# Side-chain choices in a minibinder for a PRC-barrel domain

An exposed strand edge poses a double chemical problem: a binder must satisfy its backbone hydrogen bonds while fitting the mixture of greasy and polar side chains around it. The site on this target, a PRC-barrel domain containing protein, presented such an edge, flanked by a helix and loops. All structures and outcomes described here were calculated, and none came from a laboratory measurement.

Target sequence: MAIKLIRVKSGEDIVGDIVGENEENLTIENPAVIMQLADGRSNKVNVGLVPWSPFSHESKVKVDRDWVVFVTTPVKDILNNYNQIFGSGIVVPDVRVDGKTLLTG

Starting binder: SNNNAVAVFSQDPDMPQSARVDLETGEVVARAKTPRLARELARRVRGIRAGSLRELLYRIFHAMDEIADRARQ

Folding the sequences together gives this model.
């Protein structure tokens, strides 16, 4: 399970949790489209995250691999905001070493 | 629930802001540099009237921009 940035052939950039994959499909949980929002007079850009499948009750979307252009790691700002806003409460297992707890992302 | 929410967040590291709106319930969750600024952002976002999703996103962006400008004064 990993939060990835997926570019699809429609030109959309999708951020979501890849919870399954095989030769034919990727399964993306809570997929959100990344939209850049700017008024054209500022060099600052705000980012909108919009559900990719807003008319579905299902949190997971299966995507044909042939529709995927690339899969990569989103920048930290996107990842952090996605997790805070769209996170489904995924619990990162604690790793105990010598009584210390380590979190892995 | 998460399928019917939208969010906007700032990429300005000096004035981090975000707002999430649940389109089914109207619930707003806002974050900002301080709790006071977060409450102000949430208040403004709750007051938005928009006829489309795109208009809603841009009005949230505008609210965030205004709060950031005032905080810098």
């Amino acid at each position: 399970m990993a939060i990835k940035l997926i570019r699809v052939k429609s030109g959309e950039d999708i951020v979501g949790d890849i919870v399954g994959e095989n030769e034919e499909n990727l399964t993306i949980e809570n997929p959100a489209v990344i939209m850049q929002l700017a008024d054209g007079r500022s060099n600052k850009v705000n980012v909108g995250l919009v559900p990719w499948s807003p008319f579905s009750h299902e949190s997971k979307v299966k995507v044909d691999r042939d529709w995927v252009v690339f899969v990569t790691t989103p920048v930290k700002d996107i990842l952090n905001n996605y997790n805070q806003i769209f996170g489904s409460g995924i619990v990162v297992p604690d790793v105990r070493v010598d009584g210390k707890t380590l979190l892995t992302g | 629930s998460n399928n019917n929410a939208v969010a906007v967040f700032s990429q300005d590291p000096d004035m981090p802001q975000s707002a999430r709106v649940d389109l089914e319930t109207g619930e707003v969750v806002a974050r900002a540099k301080t709790p006071r600024l977060a409450r102000e952002l949430a208040r403004r976002v709750r007051g938005i009237r928009a006829g489309s999703l795109r208009e809603l996103l841009y009005r949230i962006f505008h609210a965030m921009d205004e709060i950031a400008d005032r905080a810098r004064q």

In the starting model, the binder's first strand paired with target Val47 and Leu49, while its second helix lay against target Leu37 and Val50. Each trial altered the best design so far, called the baseline.

## 1. Leu57 to Tyr

Changing Leu57 to Tyr in the binder's second helix left predicted affinity about the same. Leucine had touched target Leu37 and Val50; tyrosine reached Met35, Leu37 and Gly48 and hydrogen-bonded to the Leu37 backbone. The binder shifted and lost contacts elsewhere, which may have cancelled the gain. Leu57 stayed.

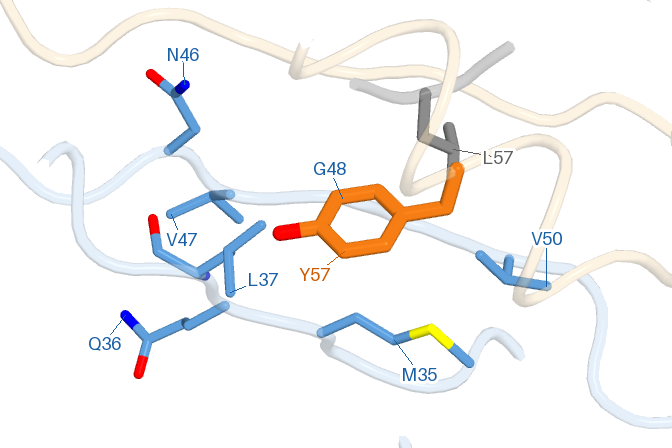
Binder Leu57 (gray) to Tyr (orange), with target residues including Met35, Leu37 and Val50 in blue. In every panel, a dashed line is a polar contact in that particular model; some don't hold up in repeat predictions, and the text doesn't count them.

## 2. Val6 to Tyr and Arg20 to Phe

Val6 to Tyr and Arg20 to Phe, in the binder's first and second strands, together decreased predicted affinity. Valine had rested on target Val50, and arginine had lain against Ile85 and bonded to its backbone. The variant could not be placed reliably, so crowding and a lost hydrogen bond were only possible explanations. Neither substitution was kept.

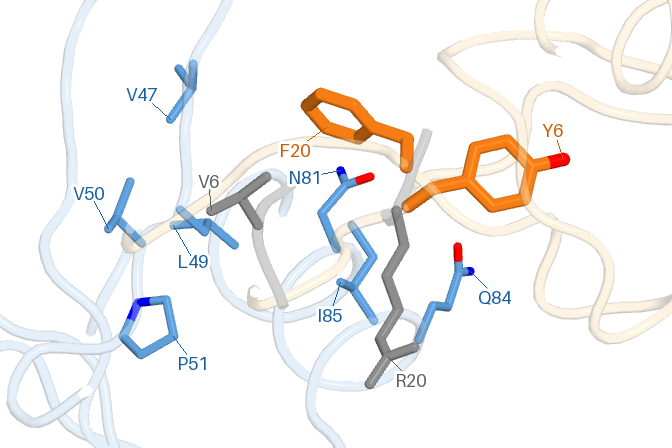
Val6 to Tyr and Arg20 to Phe, laid onto the earlier pose near target Val50 and Ile85.

## 3. Phe9 to Met and Phe61 to Leu

Predicted affinity held steady with Phe9 to Met in the first strand and Phe61 to Leu in the second helix. Methionine preserved the backbone pairing with target Val47 but lost Ile78, while leucine stayed on target Asn46 and exchanged Ala38 for Leu37. These nonaromatic hydrophobes apparently served about as well as the rings, and the baseline stood.

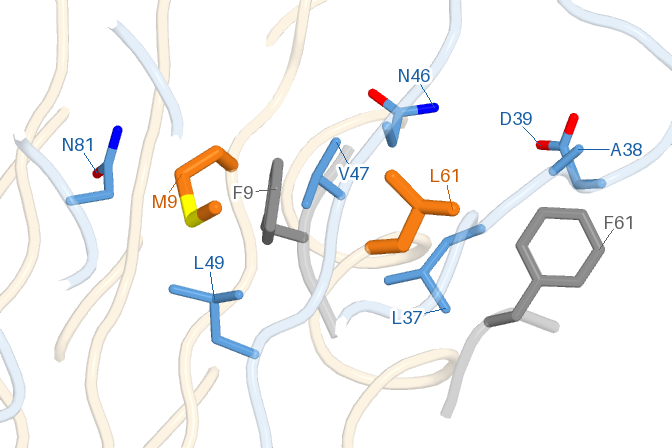
Phe9 to Met and Phe61 to Leu beside target Leu37, Asn46, Val47 and Leu49.

## 4. Ala7 to Arg and Phe9 to Tyr

With Ala7 to Arg and Phe9 to Tyr, both in the first strand, predicted affinity increased. Alanine's side chain had reached only target Ile85, whereas arginine also lay along Asn81 and Gln84 and hydrogen-bonded to them. Tyrosine gave up target Leu49 and Ile78 but met Asp77, and the strand pairing survived.

Polar tips plausibly suited this face of the target helix, although neither substitution could be credited separately. Both entered the baseline.

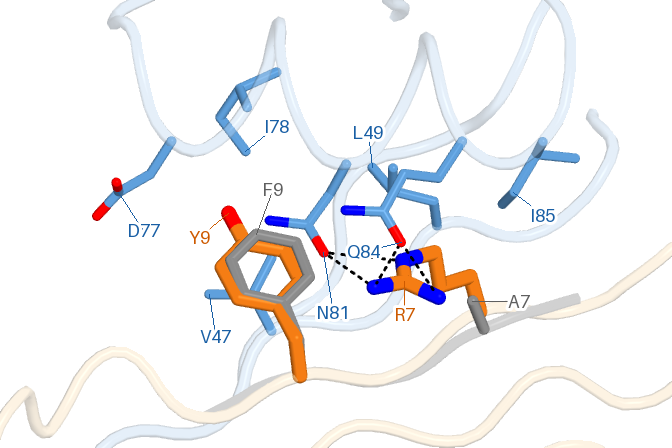
Ala7 to Arg and Phe9 to Tyr near target Asp77, Asn81 and Gln84, with the old binder laid onto the new pose.

## 5. Leu57 to Val

Shortening Leu57 to Val in the second helix increased predicted affinity. In this baseline leucine touched target Met35 and Val50, and valine retained only Met35, so the contacts did not explain the gain. The smaller residue may have let the binder settle differently. Val57 was carried forward.

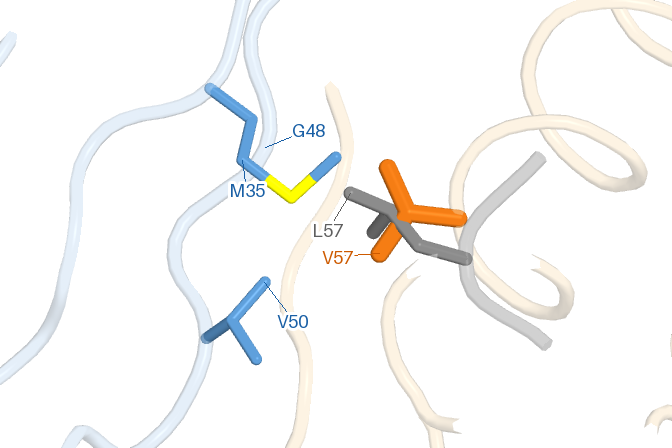
Leu57 to Val beside target Met35, Gly48 and Val50.

## 6. Phe61 to Glu

Predicted affinity decreased on changing binder Phe61 to Glu. The ring had covered target Gln36, Leu37, Asn46 and Val47. Glutamate kept Leu37 and Asn46 and bonded to the Leu37 backbone, probably too little to repay the lost packing and the cost of drawing a charge away from water. Phe61 remained.

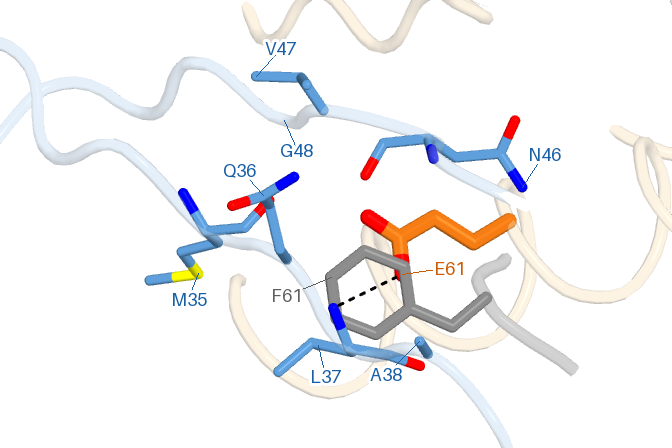
Phe61 to Glu among target Gln36, Leu37, Asn46 and Val47.

## 7. Phe61 to Met

Phe61 to Met made little difference to predicted affinity. Methionine lost target Gln36 but still lay against Leu37, Asn46 and Val47, suggesting that a flexible nonpolar chain could do much of the ring's work. The baseline was unchanged.

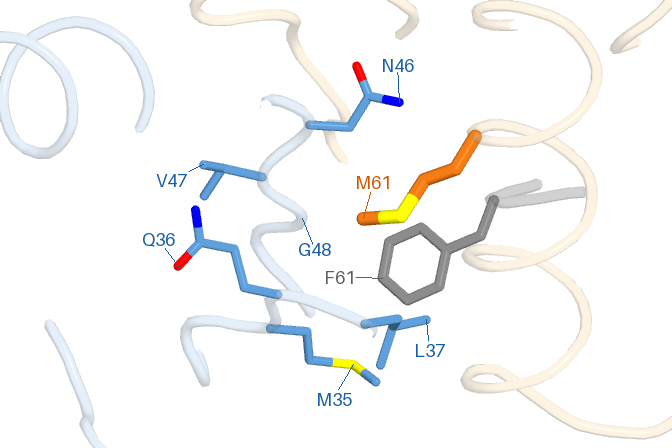
Phe61 to Met against target Leu37, Asn46 and Val47.

## 8. Leu23 to Phe

In a binder loop, Leu23 to Phe left predicted affinity essentially level. The ring maintained leucine's contact with target Pro51 and added Leu103, while binder Asn3 traded target Phe86 for backbone hydrogen bonds. The extra reach brought no evident net benefit, and leucine was retained.

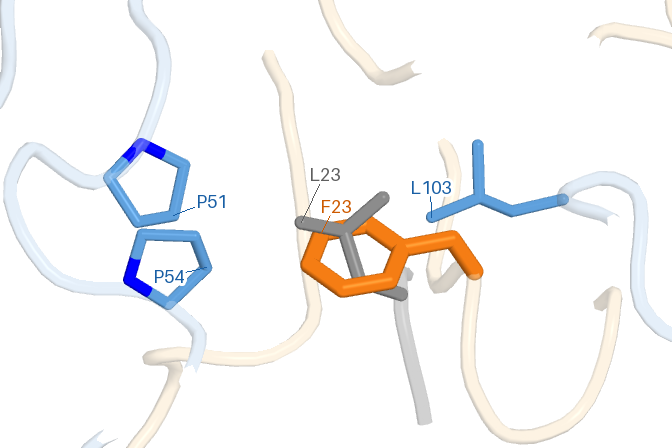
Leu23 to Phe near target Pro51, Pro54 and Leu103.

## 9. Asn3 to Pro

Predicted affinity was similar after Asn3 to Pro in the binder's N-terminal loop. Asparagine had rested against target Asn30 and Phe86; proline only grazed Ile85 and Phe86. As the pose moved, binder Arg20 lost its bond to target Ile85 and binder Asp69 formed a salt bridge with target Lys44, perhaps in compensation. Proline was not adopted.

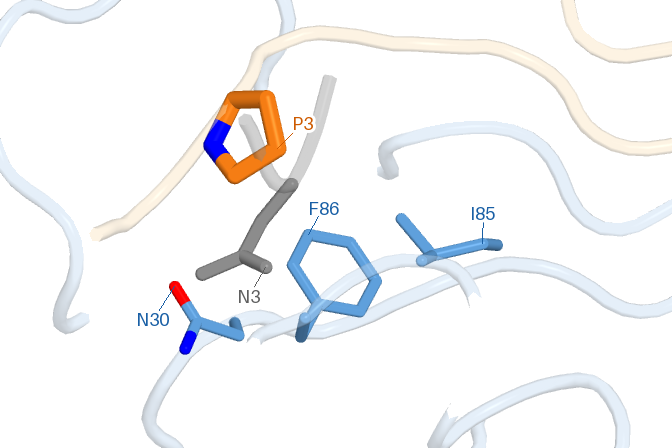
Asn3 to Pro beside target Asn30, Ile85 and Phe86.

## 10. Asp65 to Asn

Asp65 to Asn, in the second helix, decreased predicted affinity. Aspartate had sat near the like charge of target Asp39, but had also hydrogen-bonded to Asn46. Asparagine lost that bond, and binder Phe61 slipped off target Gln36 and Val47. Those losses seemingly outweighed any relief from repulsion, so Asp65 stayed.

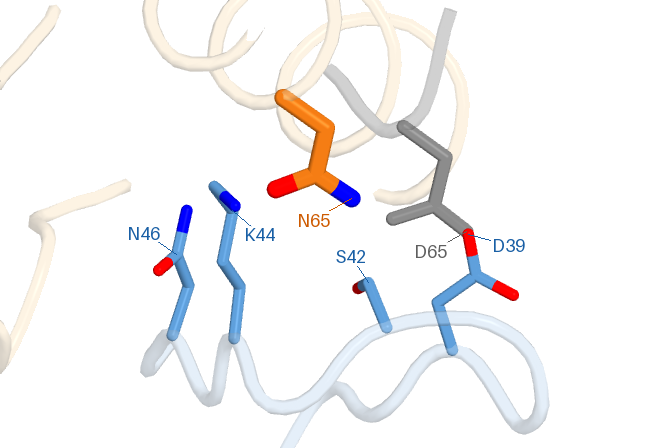
Asp65 to Asn near target Asp39, Lys44 and Asn46.

## 11. Asn3 to Arg

An increase in predicted affinity followed Asn3 to Arg. The longer side chain kept target Asn30 and Phe86 and extended to Ser59. In the adjusted pose, binder Asn4 bonded to the backbone of target Pro54, and binder Phe61 gained target Gly48. With no salt bridge evident, reach and repositioning seemed likelier causes than charge pairing. Arg3 joined the baseline.

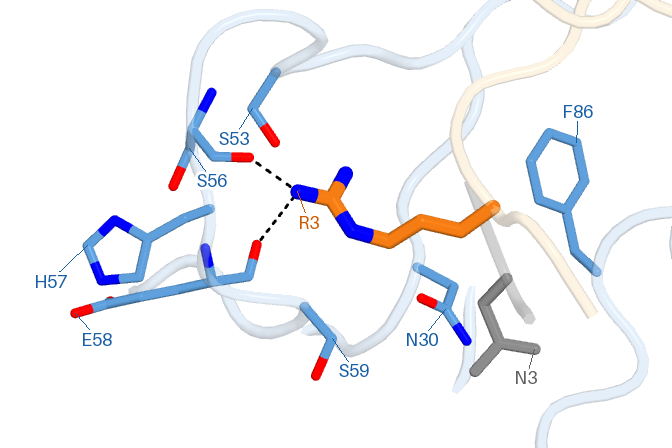
Asn3 to Arg among target Asn30, Ser59 and Phe86.

## 12. Arg3 to Asn and Phe61 to Tyr

Combining Arg3 to Asn with Phe61 to Tyr decreased predicted affinity sharply. Asparagine bonded to target Asn30 but lost Ser59. Tyrosine hydrogen-bonded to target Asp39 while leaving Gln36, Val47 and Gly48, and the bonds from binder positions 61 and 65 to target Asn46 disappeared.

The hydroxyl may have drawn the ring out of place, but the trial also undid a favorable substitution, so tyrosine could not take all the blame. Both changes were discarded.

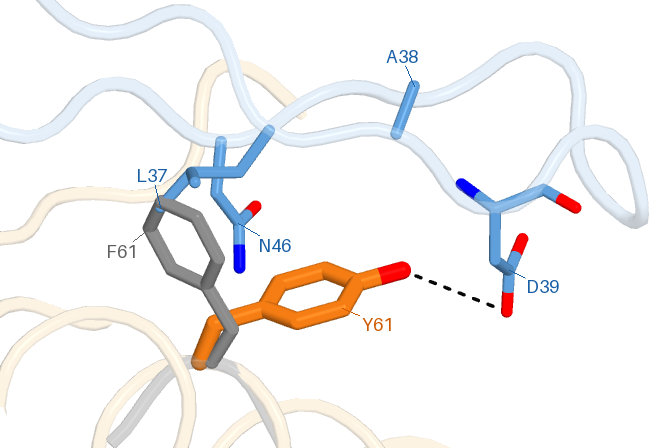
Phe61 to Tyr near target Leu37, Asp39 and Asn46, with the old binder laid onto the new pose.

## 13. Tyr58 to Leu and Phe61 to Val

Tyr58 to Leu and Phe61 to Val, both in the second helix, produced a large decrease in predicted affinity. Position 58 kept target Leu37 but lost Met35, and valine reached only Leu37 and Asn46. Binder Arg7 also lost its bond to target Gln84. Shrinking both side chains probably left this surface poorly covered, though their separate effects were unresolved. The baseline kept both rings.

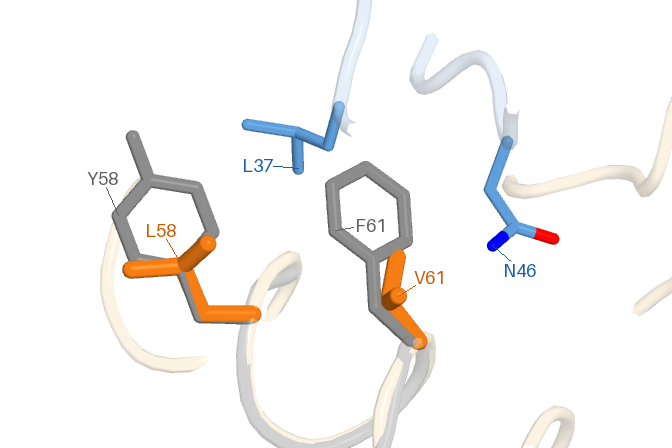
Tyr58 to Leu and Phe61 to Val by target Leu37 and Asn46, with the old binder laid onto the new pose.

## 14. Ser1 to Ala

At the binder's N terminus, Ser1 to Ala scarcely altered predicted affinity. Serine had no consistent partner, whereas alanine touched target Phe86. A small contact at a presumably mobile chain end may have been worth little, and serine remained.

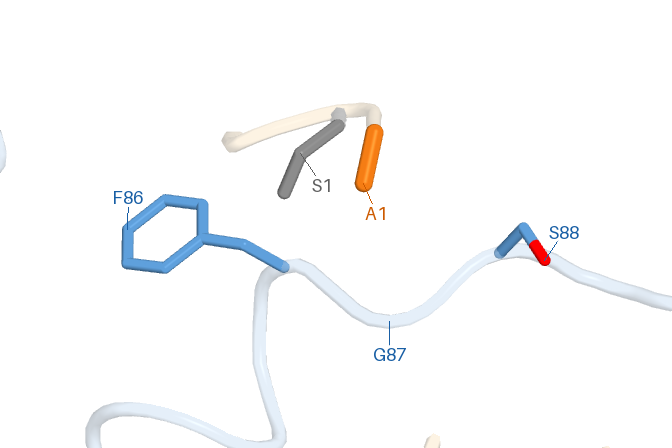
Ser1 to Ala near target Phe86, Gly87 and Ser88, with the old binder laid onto the new pose.

## 15. Asn4 to Glu and Arg7 to Lys

Predicted affinity decreased with Asn4 to Glu in the N-terminal loop and Arg7 to Lys in the first strand. Glutamate lost asparagine's packing and hydrogen bond at target Pro54 and merely brushed Pro51. Lysine still bonded to target Asn81 and Gln84 but lay closely against only Ile85. Either loss could have mattered, and neither substitution was kept.

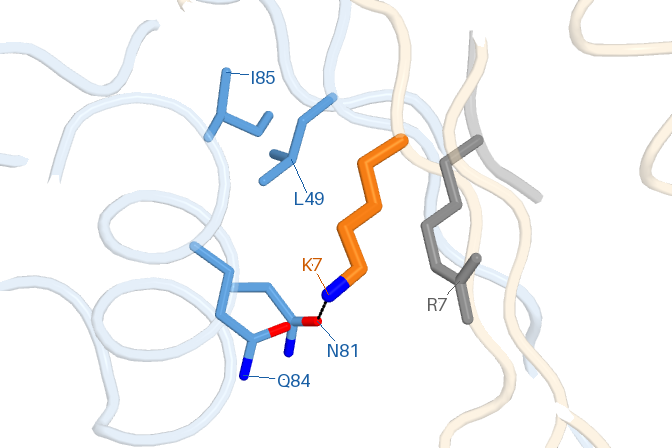
Arg7 to Lys beside target Leu49, Asn81, Gln84 and Ile85.

## 16. Ala5 to Phe

Enlarging Ala5 to Phe in the first strand left predicted affinity much as it was. Alanine had skimmed target Leu49, Pro51 and Ile85, and the ring made firmer contact with Ile85. There was apparently room for bulk but little reward, so Ala5 stayed.

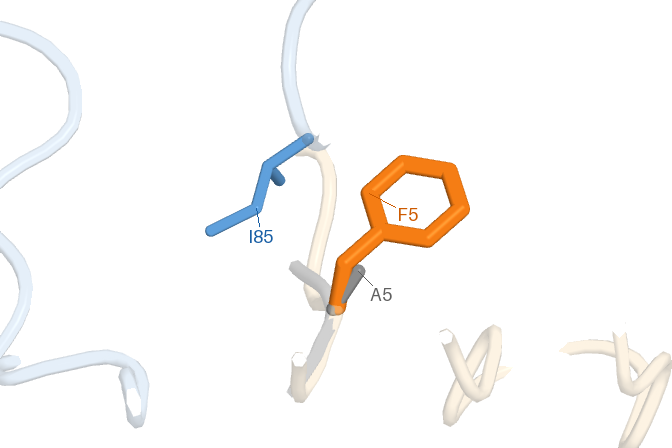
Ala5 to Phe at target Ile85, with the old binder laid onto the new pose.

## 17. Arg54 to Tyr

No appreciable change in predicted affinity came from Arg54 to Tyr in the second helix. Both residues touched target Met35, and tyrosine added Val50. Arginine's hydrocarbon stem may already have supplied enough packing. The baseline stood.

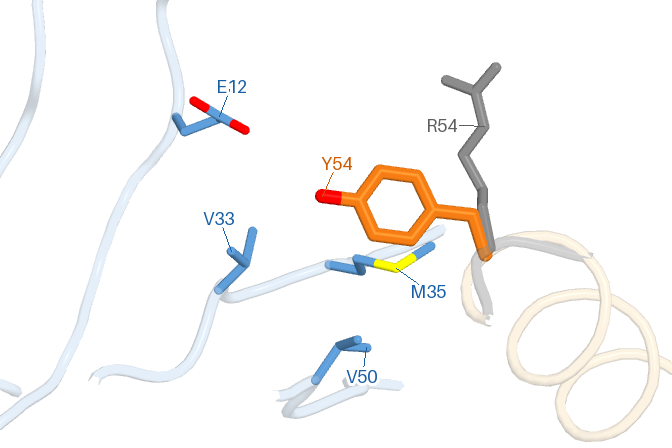
Arg54 to Tyr near target Met35 and Val50, with the old binder laid onto the new pose.

## The final design and what the predictions favored

The best design was the baseline from trial 11, carrying Asn3 to Arg, Ala7 to Arg, Phe9 to Tyr and Leu57 to Val. Its predicted affinity was far higher than the starting binder's, and its interface was modelled with confidence.

Final binder: SNRNAVRVYSQDPDMPQSARVDLETGEVVARAKTPRLARELARRVRGIRAGSLRELVYRIFHAMDEIADRARQ

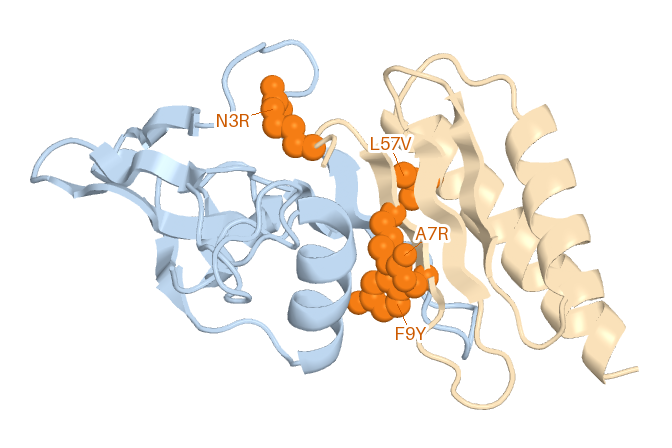
The final complex, with the target pale blue, the binder pale orange and side chains that differ from the start as orange spheres.

The predictions favored a binder strand paired with the backbone of target Val45, Val47 and Leu49, presenting long, polar-tipped side chains to the target helix. Binder Arg7 bonded to target Asn81 and Gln84, and binder Tyr9 and Gln11 to target Asp77. In the preceding binder loop, they favored the reach of Arg3, alongside Asn4 bonded to target Pro54.

On the binder's second helix, the preferred arrangement was a compact Val57, a sizeable nonpolar residue such as Phe or Met at 61, and Asp65 bonded to target Asn46. Single substitutions to avoid were Glu at 61 and Asn at 65. The pairs that lowered predicted affinity were Tyr6 with Phe20, Glu4 with Lys7 and, most severely, Asn3 with Tyr61 and Leu58 with Val61. Added bulk at binder positions 5 and 23 earned little, and new hydrogen bonds from position 61 appeared a poor exchange for its nonpolar packing.